Fitting a helical minibinder to an SCP2 domain

A protein surface that mixes oily side chains with charged ones poses a chemical problem: a binder has to cover the hydrocarbon without cutting the charges off from water or a partner. The site considered here, on an SCP2 domain-containing protein from Sulfolobaceae, is such a surface. All structures and binding effects below were computed, and experiments would be needed to confirm them.

Target sequence: MKFPSLEWAQKLCAEINGINIDEIKSWNWNILFILKNVQNRNMKFKVNIKEGKCLGVEEGENLDADYVIEGEYSVWKSILLGELDLAVALLSGKLKLVNGDKLNLIRHIRAAVNIASIVRGRGITNDLEIL

Starting minibinder: NKKKEEELTEELEEIDEIYDDLLDILMEAFRRRFSSNGSGNDDDDESLEEMRRKMERIARRFFRDLREDVKEKQ

A model of the two together, with the target as the first chain:
Amino acid sequence: MKFPSLEWAQKLCAEINGINIDEIKSWNWNILFILKNVQNRNMKFKVNIKEGKCLGVEEGENLDADYVIEGEYSVWKSILLGELDLAVALLSGKLKLVNGDKLNLIRHIRAAVNIASIVRGRGITNDLEIL
Amino acid sequence: NKKKEEELTEELEEIDEIYDDLLDILMEAFRRRFSSNGSGNDDDDESLEEMRRKMERIARRFFRDLREDVKEKQ
């Protein structure tokens, strides 16, 4: 399957649902991920999380969300491959919180890093065609 | 007032705790990654220390801005 793509984002959503961590059970947010300059276009994926479960993913142009996180495609690719830590990307400004509660985002950054690590260890990068 | 000041103080203390936790996590992750390369000579120690300083600088800047944002909300 291709990265980035709706199919890949749906796989990520399914992997999140397989994670049973008490810390995320209170999560009730949607998050818009913006990947800039994917072959000269921007791609946007909205992930809906309720009570720690990913209910679905939308791809589109006119999406808004509780949290909007934007970055260059190369940054997102490095995070996917484990070459750049998600928290480092956010702290350094390589990922930008365009909209959302910054304090609440940082309250949960450890859990997000843990989720990314778990999902990567389960092979979400397997059989990807990386653009 | 007292209630508003106490709430601000608690949030700033929480931010400080998150900073310490996050820095520890990031440095342990870097330590594991570079230890798996099997080196362990003096150059690796200096590289880890430089990376630590860089990470602390980045994190301090981000958390300083966060602390300022929280103060302005109050």

The binder had 74 residues, so any higher residue number belongs to the target. Its two helices lay across the target's nonpolar A87, V88, L90, L91, L103, I106 and I109, a patch bordered by D85, D101, K102, R107 and R110. In each round, a script made one or more swaps in the best design so far, and the variant was compared with that design.

Round 1 tried E11L/I18L/R33K in the binder's first helix. E11 had rested on target L103, I18 had lain against I106 and R107, and R33 had hydrogen-bonded to the backbone of G82. Predicted binding was about the same, and the starting design stayed. L18 kept both of isoleucine's partners, L11 only grazed L103 and R107, and K33 made no lasting contact, suggesting that the bond to G82 was dispensable.

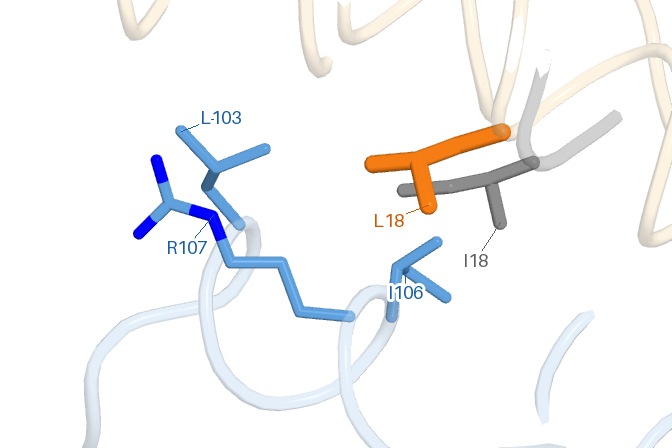
The I18L swap beside target L103, I106 and R107, with the old side chain gray, the new one orange and target residues blue. Each close-up shows one of several predicted models, with close polar atoms joined by dashes; only those that persist from model to model count as bonds in the text.

Round 2 combined F30R/R33H/I58F. F30 had brushed target V88, R33 had bonded to G82, and I58, in the second helix, had sat against L91 and S92. The variant was predicted to bind more weakly. F58 still met L91 and S92, while neither R30 nor H33 held on to the target. The contacts did not single out a cause.

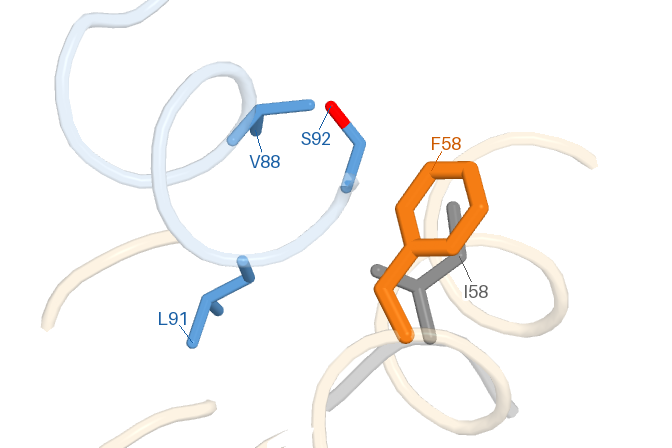
The I58F swap with target V88, L91 and S92.

In round 3, the swaps were I18V/F30Y/F62L. I18 had touched target I106 and R107, F30 had skimmed V88, and the F62 ring had nestled among L90, L91, K102 and I106. This design was predicted to bind far more weakly. It could not be placed reliably on the target. Shrinking two interface side chains together may have left too much empty space.

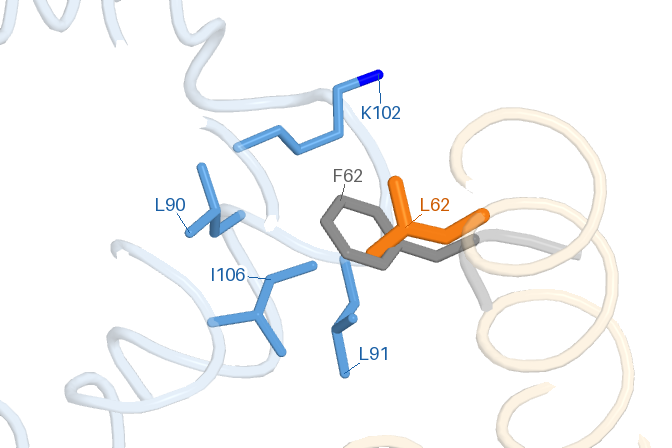
The F62L swap among target L90, L91, K102 and I106.

Round 4 brought R33I/M55V/F62E, changing the arginine bonded to target G82, the methionine lying on V88 and the ring among L90, L91, K102 and I106. Weaker binding was predicted. No dependable arrangement of the complex emerged. A carboxylate in largely oily surroundings was a plausible culprit, though either other swap could have contributed.

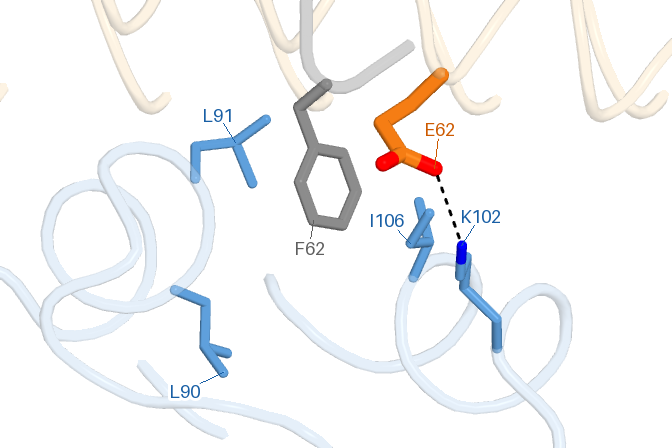
The F62E swap with target L90, L91, K102 and I106.

Round 5 tested I18L alone, where isoleucine had lain against target I106 and R107. Predicted binding was essentially unchanged, so the swap was not kept. Leucine met the same partners, while contacts shifted elsewhere: binder L26 gained target L91, for example, and binder F63 lost it. Leucine and isoleucine differ in branching but share size and oiliness, which apparently sufficed here.

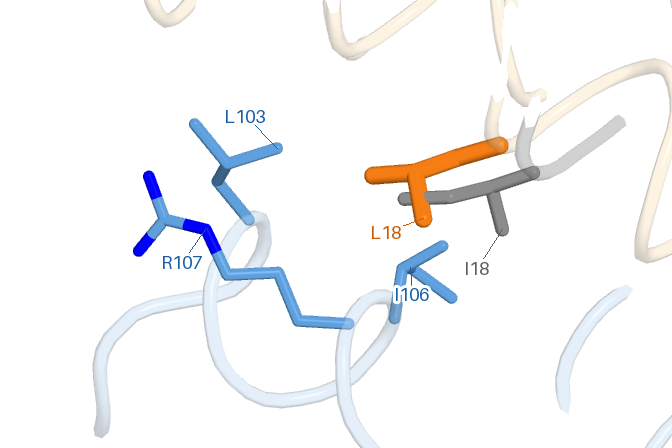
The I18L swap next to target L103, I106 and R107.

Round 6 made the single swap F62E, replacing the ring that had touched target L90, L91, K102 and I106. The result was predicted to bind more weakly. Its position on the target was uncertain, but this time the loss belonged to one swap. Glutamate offers less nonpolar surface than phenylalanine, and its charge is costly to remove from water, so both effects probably counted.

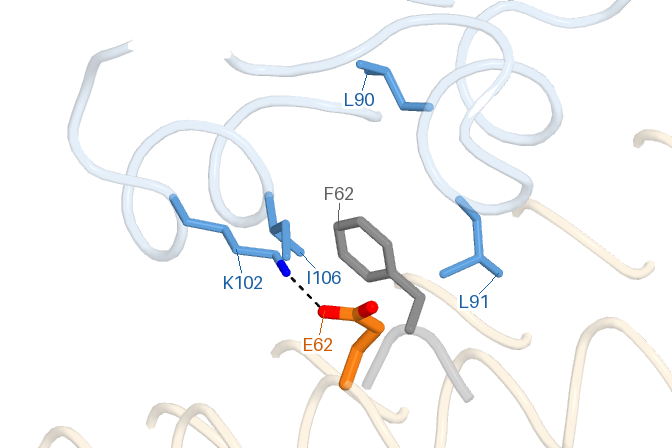
Binder swap F62E amid target L90, L91, K102 and I106.

Round 7 introduced L26Q at a first-helix leucine that had covered target A87 and V88. Binding was predicted to weaken. Q26 made only glancing contact with D85, A87 and V88, and a new salt bridge from binder D21 to target R110 did not compensate. The likely trouble was a polar amide beside alanine and valine, whose side chains offer no hydrogen bonds.

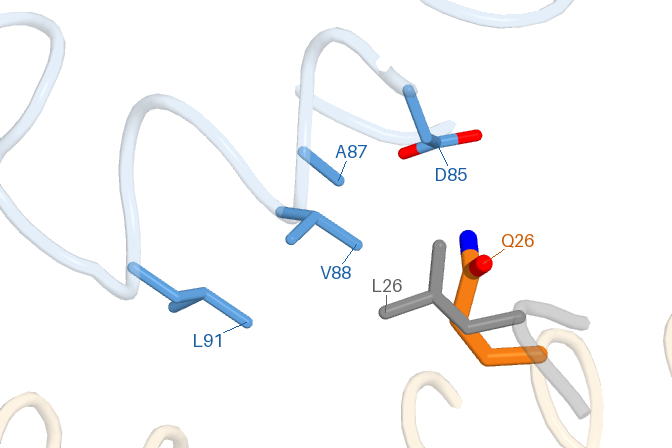
The L26Q swap near target D85, A87, V88 and L91.

Round 8 joined I18L/L26A/F62E. I18 had met target I106 and R107, L26 had covered A87 and V88, and F62 had reached L90, L91, K102 and I106. The combination was predicted to bind more weakly. L18 kept its partners, A26 just grazed V88, and E62 formed a salt bridge with K102, while binder I15 and M55 lost their packing. A charge pair apparently could not repay the missing nonpolar contact.

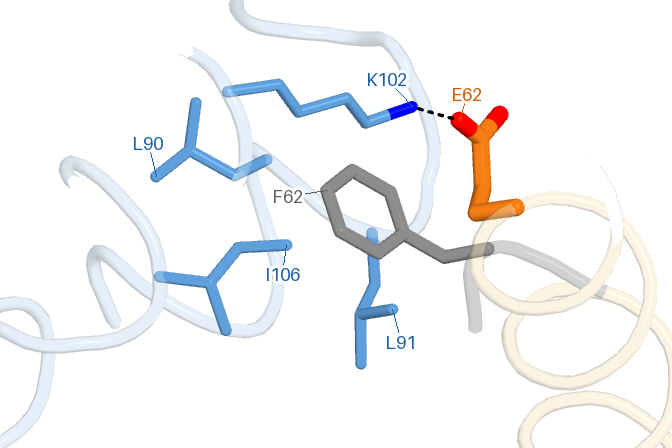
The F62E swap, shown with target L90, L91, K102 and I106.

Round 9 applied I18L/K54R/F62I. K54 had no stable partner, whereas I18 had touched target I106 and R107, and F62 had spanned L90, L91, K102 and I106. The prediction was for weaker binding. L18 retained its contacts and R54 stayed free, but I62 scarcely reached L91 and I106. Oiliness alone seemed insufficient at position 62, although this swap was not tested separately.

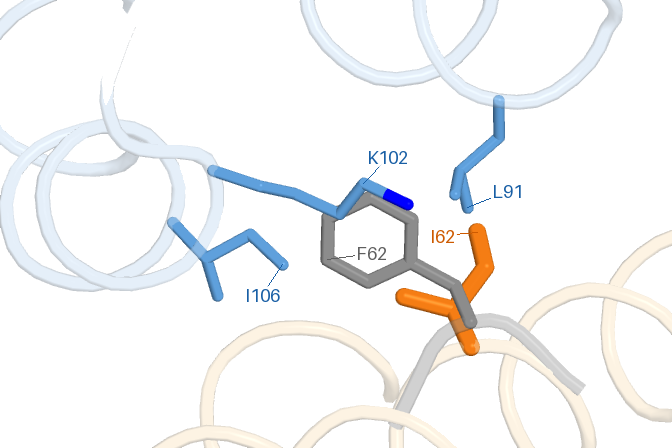
The F62I swap with target L91, K102 and I106, the old binder laid onto the new pose.

In round 10 came E11D/L26A/L66R. E11 had leaned on target L103, L26 on A87 and V88, and L66 on K102, L103 and I106. This variant was predicted to bind much more weakly. It yielded no trustworthy complex. Arginine at 66 would put a positive charge beside oily residues and target K102, which may explain part of the loss.

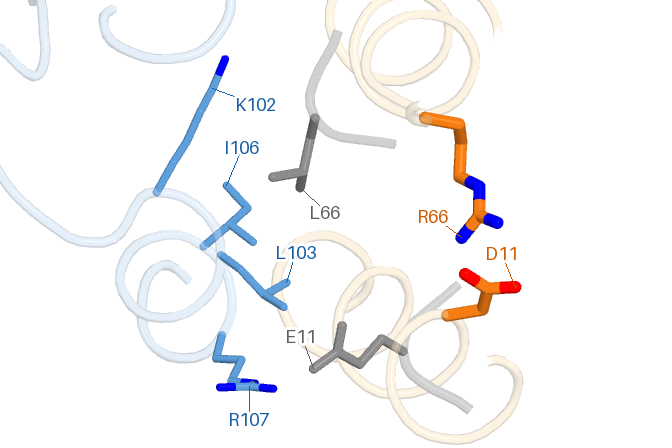
The L66R and E11D swaps with target K102, L103, I106 and R107, the variant laid onto the earlier design's pose.

Round 11 tried A59F, at a second-helix alanine that had only brushed target L91. Predicted binding hardly moved, leaving the starting design in place. F59 settled against L91, but binder L26 lost target V88 and binder F62 lost target L90. The larger side chain seemed to trade existing packing for its own.

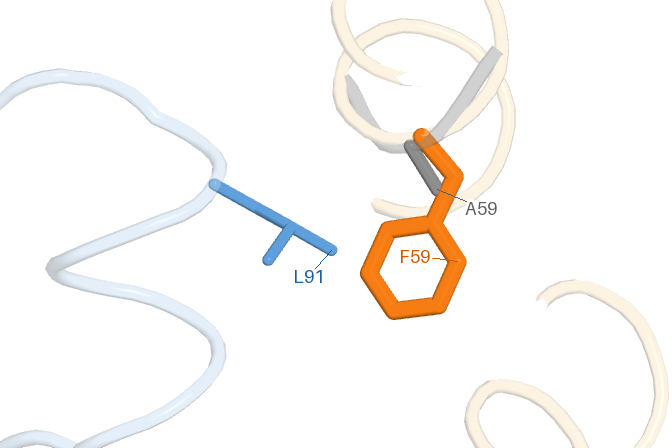
The A59F swap beside target L91.

Round 12 combined N1S/S47Y/D69Y. Neither N1 nor S47 had engaged the target, while D69 had formed a salt bridge with K102. The variant was predicted to bind more tightly and became the best design so far, with all three swaps carried forward. Y69 lay against K102 and hydrogen-bonded to D101, while S1 and Y47 made no lasting contact. A tyrosine ring can cover the hydrocarbon stem of lysine, making D69Y the likeliest contributor, though it was never isolated.

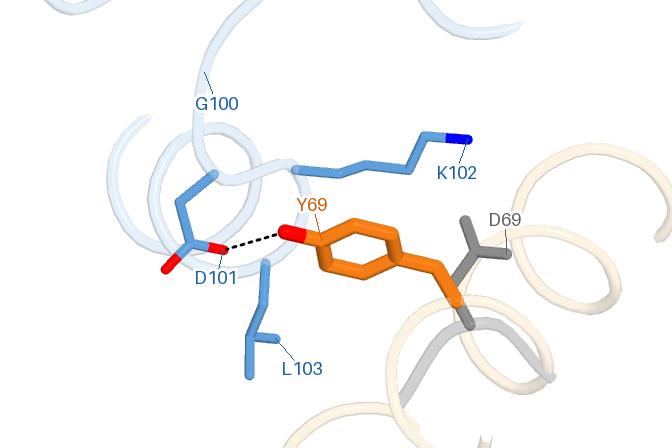
The D69Y swap with target G100, D101, K102 and L103.

Round 13 added E11L/I18L/A59V to that design. The original residues had touched target L103, the I106 and R107 pair, and, lightly, L91, respectively. Far weaker binding was predicted. The binder had no reliable placement, so contacts could not explain the drop. E11L, I18L and a larger residue at 59 had all been tolerated earlier, a reminder that tolerance may not transfer to a new combination.

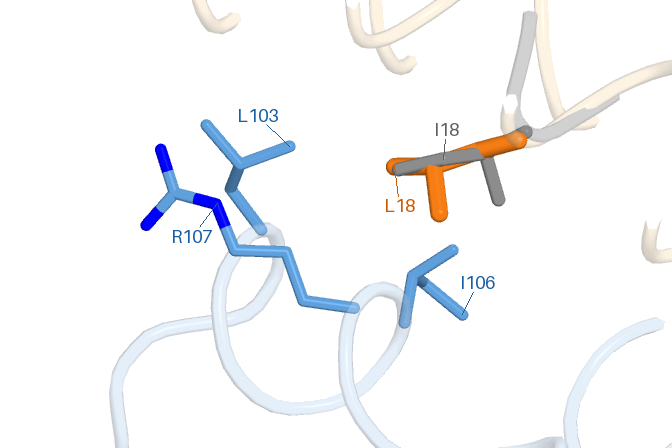
Binder swap I18L with target L103, I106 and R107.

Round 14 used I18L/L26A/I58L. I18 had lain on target I106 and R107, L26 on A87 and V88, and I58 on L91 and S92. This design was predicted to bind more tightly, and all three swaps entered the best design so far. L18 kept its partners, A26 skimmed V88 and L91, and L58 retained S92. Elsewhere, binder L22 gained target I106 and binder I25 gained A87 and V113, while binder F63 and L66 lost some packing. Perhaps the smaller residue at 26 let the first helix settle differently, but the gain belonged to the set.

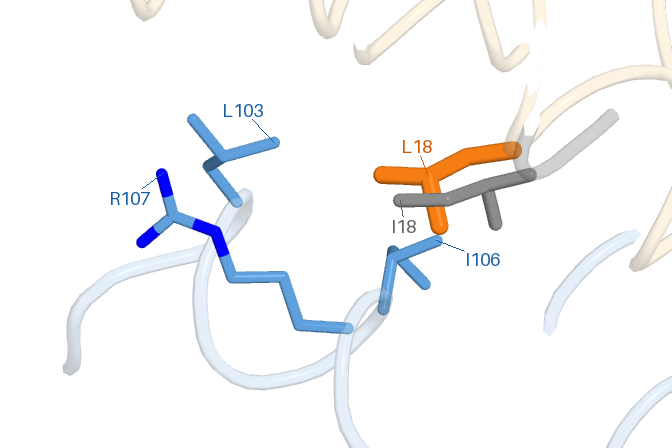
The I18L swap alongside target L103, I106 and R107.

Round 15 made the swaps I15Q/L18I/F62M. I15 had covered target L103, L18 had met I106 and R107, and F62 still sat among L90, L91, K102 and I106. The variant was predicted to bind far more weakly. No convincing complex was found. A polar group facing L103 and a flexible chain in place of the ring were both plausible causes.

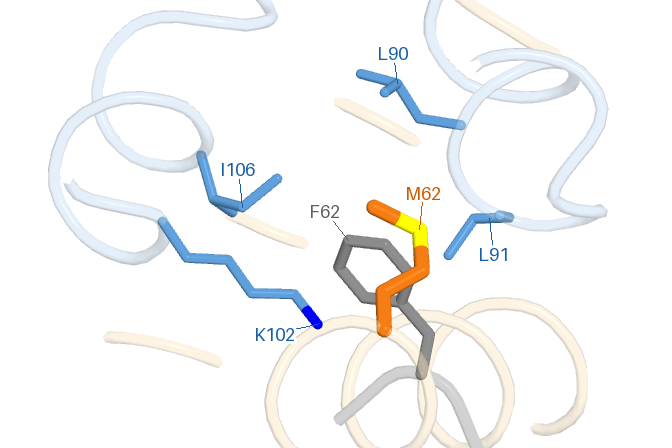
The F62M swap with target L90, L91, K102 and I106, the variant laid onto the earlier design's pose.

Round 16 tested L22M, where leucine had contacted target A87, L91, I106 and I109. Tighter binding was predicted, making this the best design so far. M22 kept A87, L91 and I106 and exchanged I109 for L90, while binder A59 now rested on target L91. Methionine is longer and more flexible than leucine, which probably let it follow this oily surface more closely.

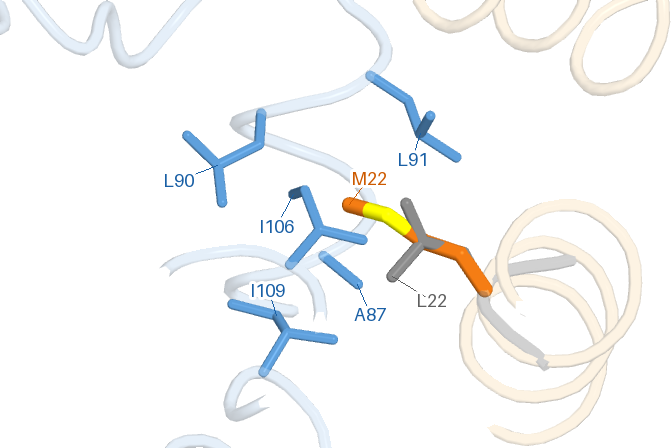
The L22M swap among target A87, L90, L91, I106 and I109.

Round 17 introduced E11D/A26L/K73I. E11 had rested on target L103, A26 had grazed V88 and L91, and K73 had formed a salt bridge with D101. The result was predicted to bind much more weakly. Its placement was too uncertain for contacts to be read. Shortening residue 11, restoring bulk near binder M22 or removing the charge pair could each have mattered.

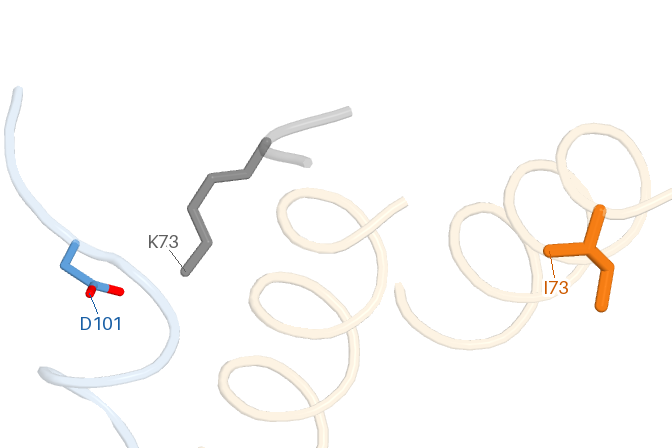
The K73I swap with target D101, the variant laid onto the earlier design's pose.

Round 18 tried D21V/M27L/S35E. D21 had paired with target R110, while M27 and S35 had no regular partners. Predicted binding stayed level, and the swaps were dropped. V21 only brushed R110, binder E28 also lost its salt bridge to that arginine, and L27 and E35 stayed off the target. Those bridges apparently added little, perhaps because water competes well for exposed charges.

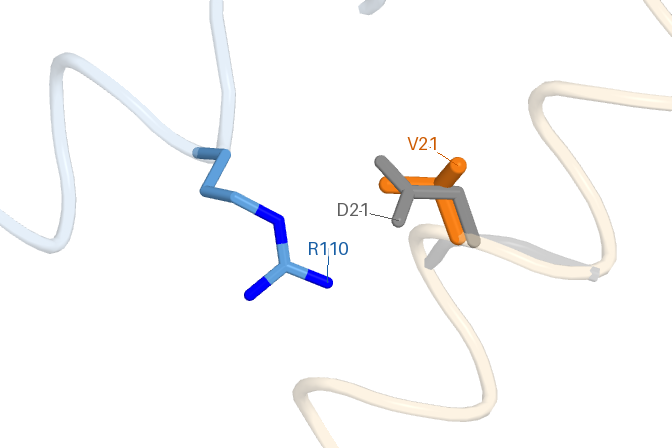
The D21V swap beside target R110.

Round 19 made R33Y, replacing the arginine bonded to the backbone of target G82. The variant was predicted to bind about as tightly as before and was not adopted. Y33 had no persistent contact, supporting the inference that this hydrogen bond contributed little.

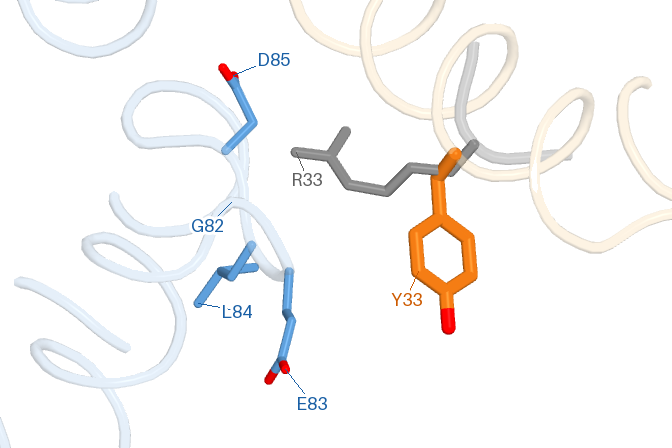
The R33Y swap near target G82, E83, L84 and D85.

The best design overall came from round 16. It carried N1S/I18L/L22M/L26A/S47Y/I58L/D69Y, had a confidently modelled interface, and was predicted to bind far more tightly than the start.

Final sequence: SKKKEEELTEELEEIDELYDDMLDIAMEAFRRRFSSNGSGNDDDDEYLEEMRRKMERLARRFFRDLREYVKEKQ

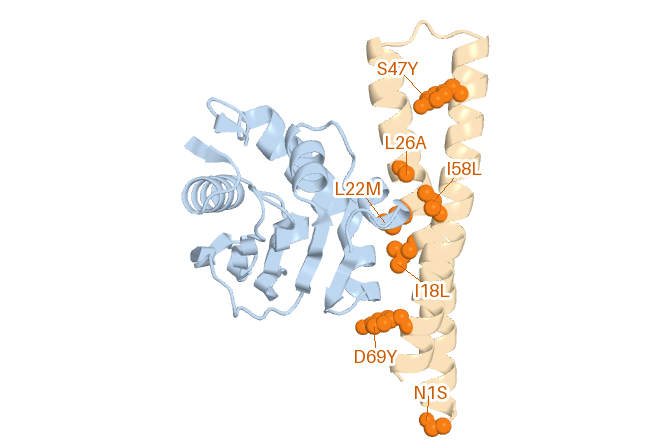
The whole final complex, with the target pale blue, the binder pale orange and side chains that differ from the start as orange spheres.

For this target, the predictions favored a closely fitted nonpolar core. Binder M22 and F62 both covered target L90, L91 and I106. Methionine outperformed leucine at 22, and every variant lacking phenylalanine at 62 fared worse, though only glutamate was tested alone. Around them, binder position 18 accepted leucine or isoleucine, I25 reached target A87, R110 and V113, F63 added cover for L91 and I106, and I15, L66 and V70 gathered on target L103. Alanine at 26 was favored in company with leucines at 18 and 58.

At the rim, the favored design placed binder Y69 against target K102 and paired binder E14 and K73 with target R107 and D101, while the salt bridges to R110 and the hydrogen bond to G82 appeared optional. The predictions argued against polar or charged side chains facing the oily patch, most clearly at binder positions 26 and 62 and more tentatively at 15 and 66.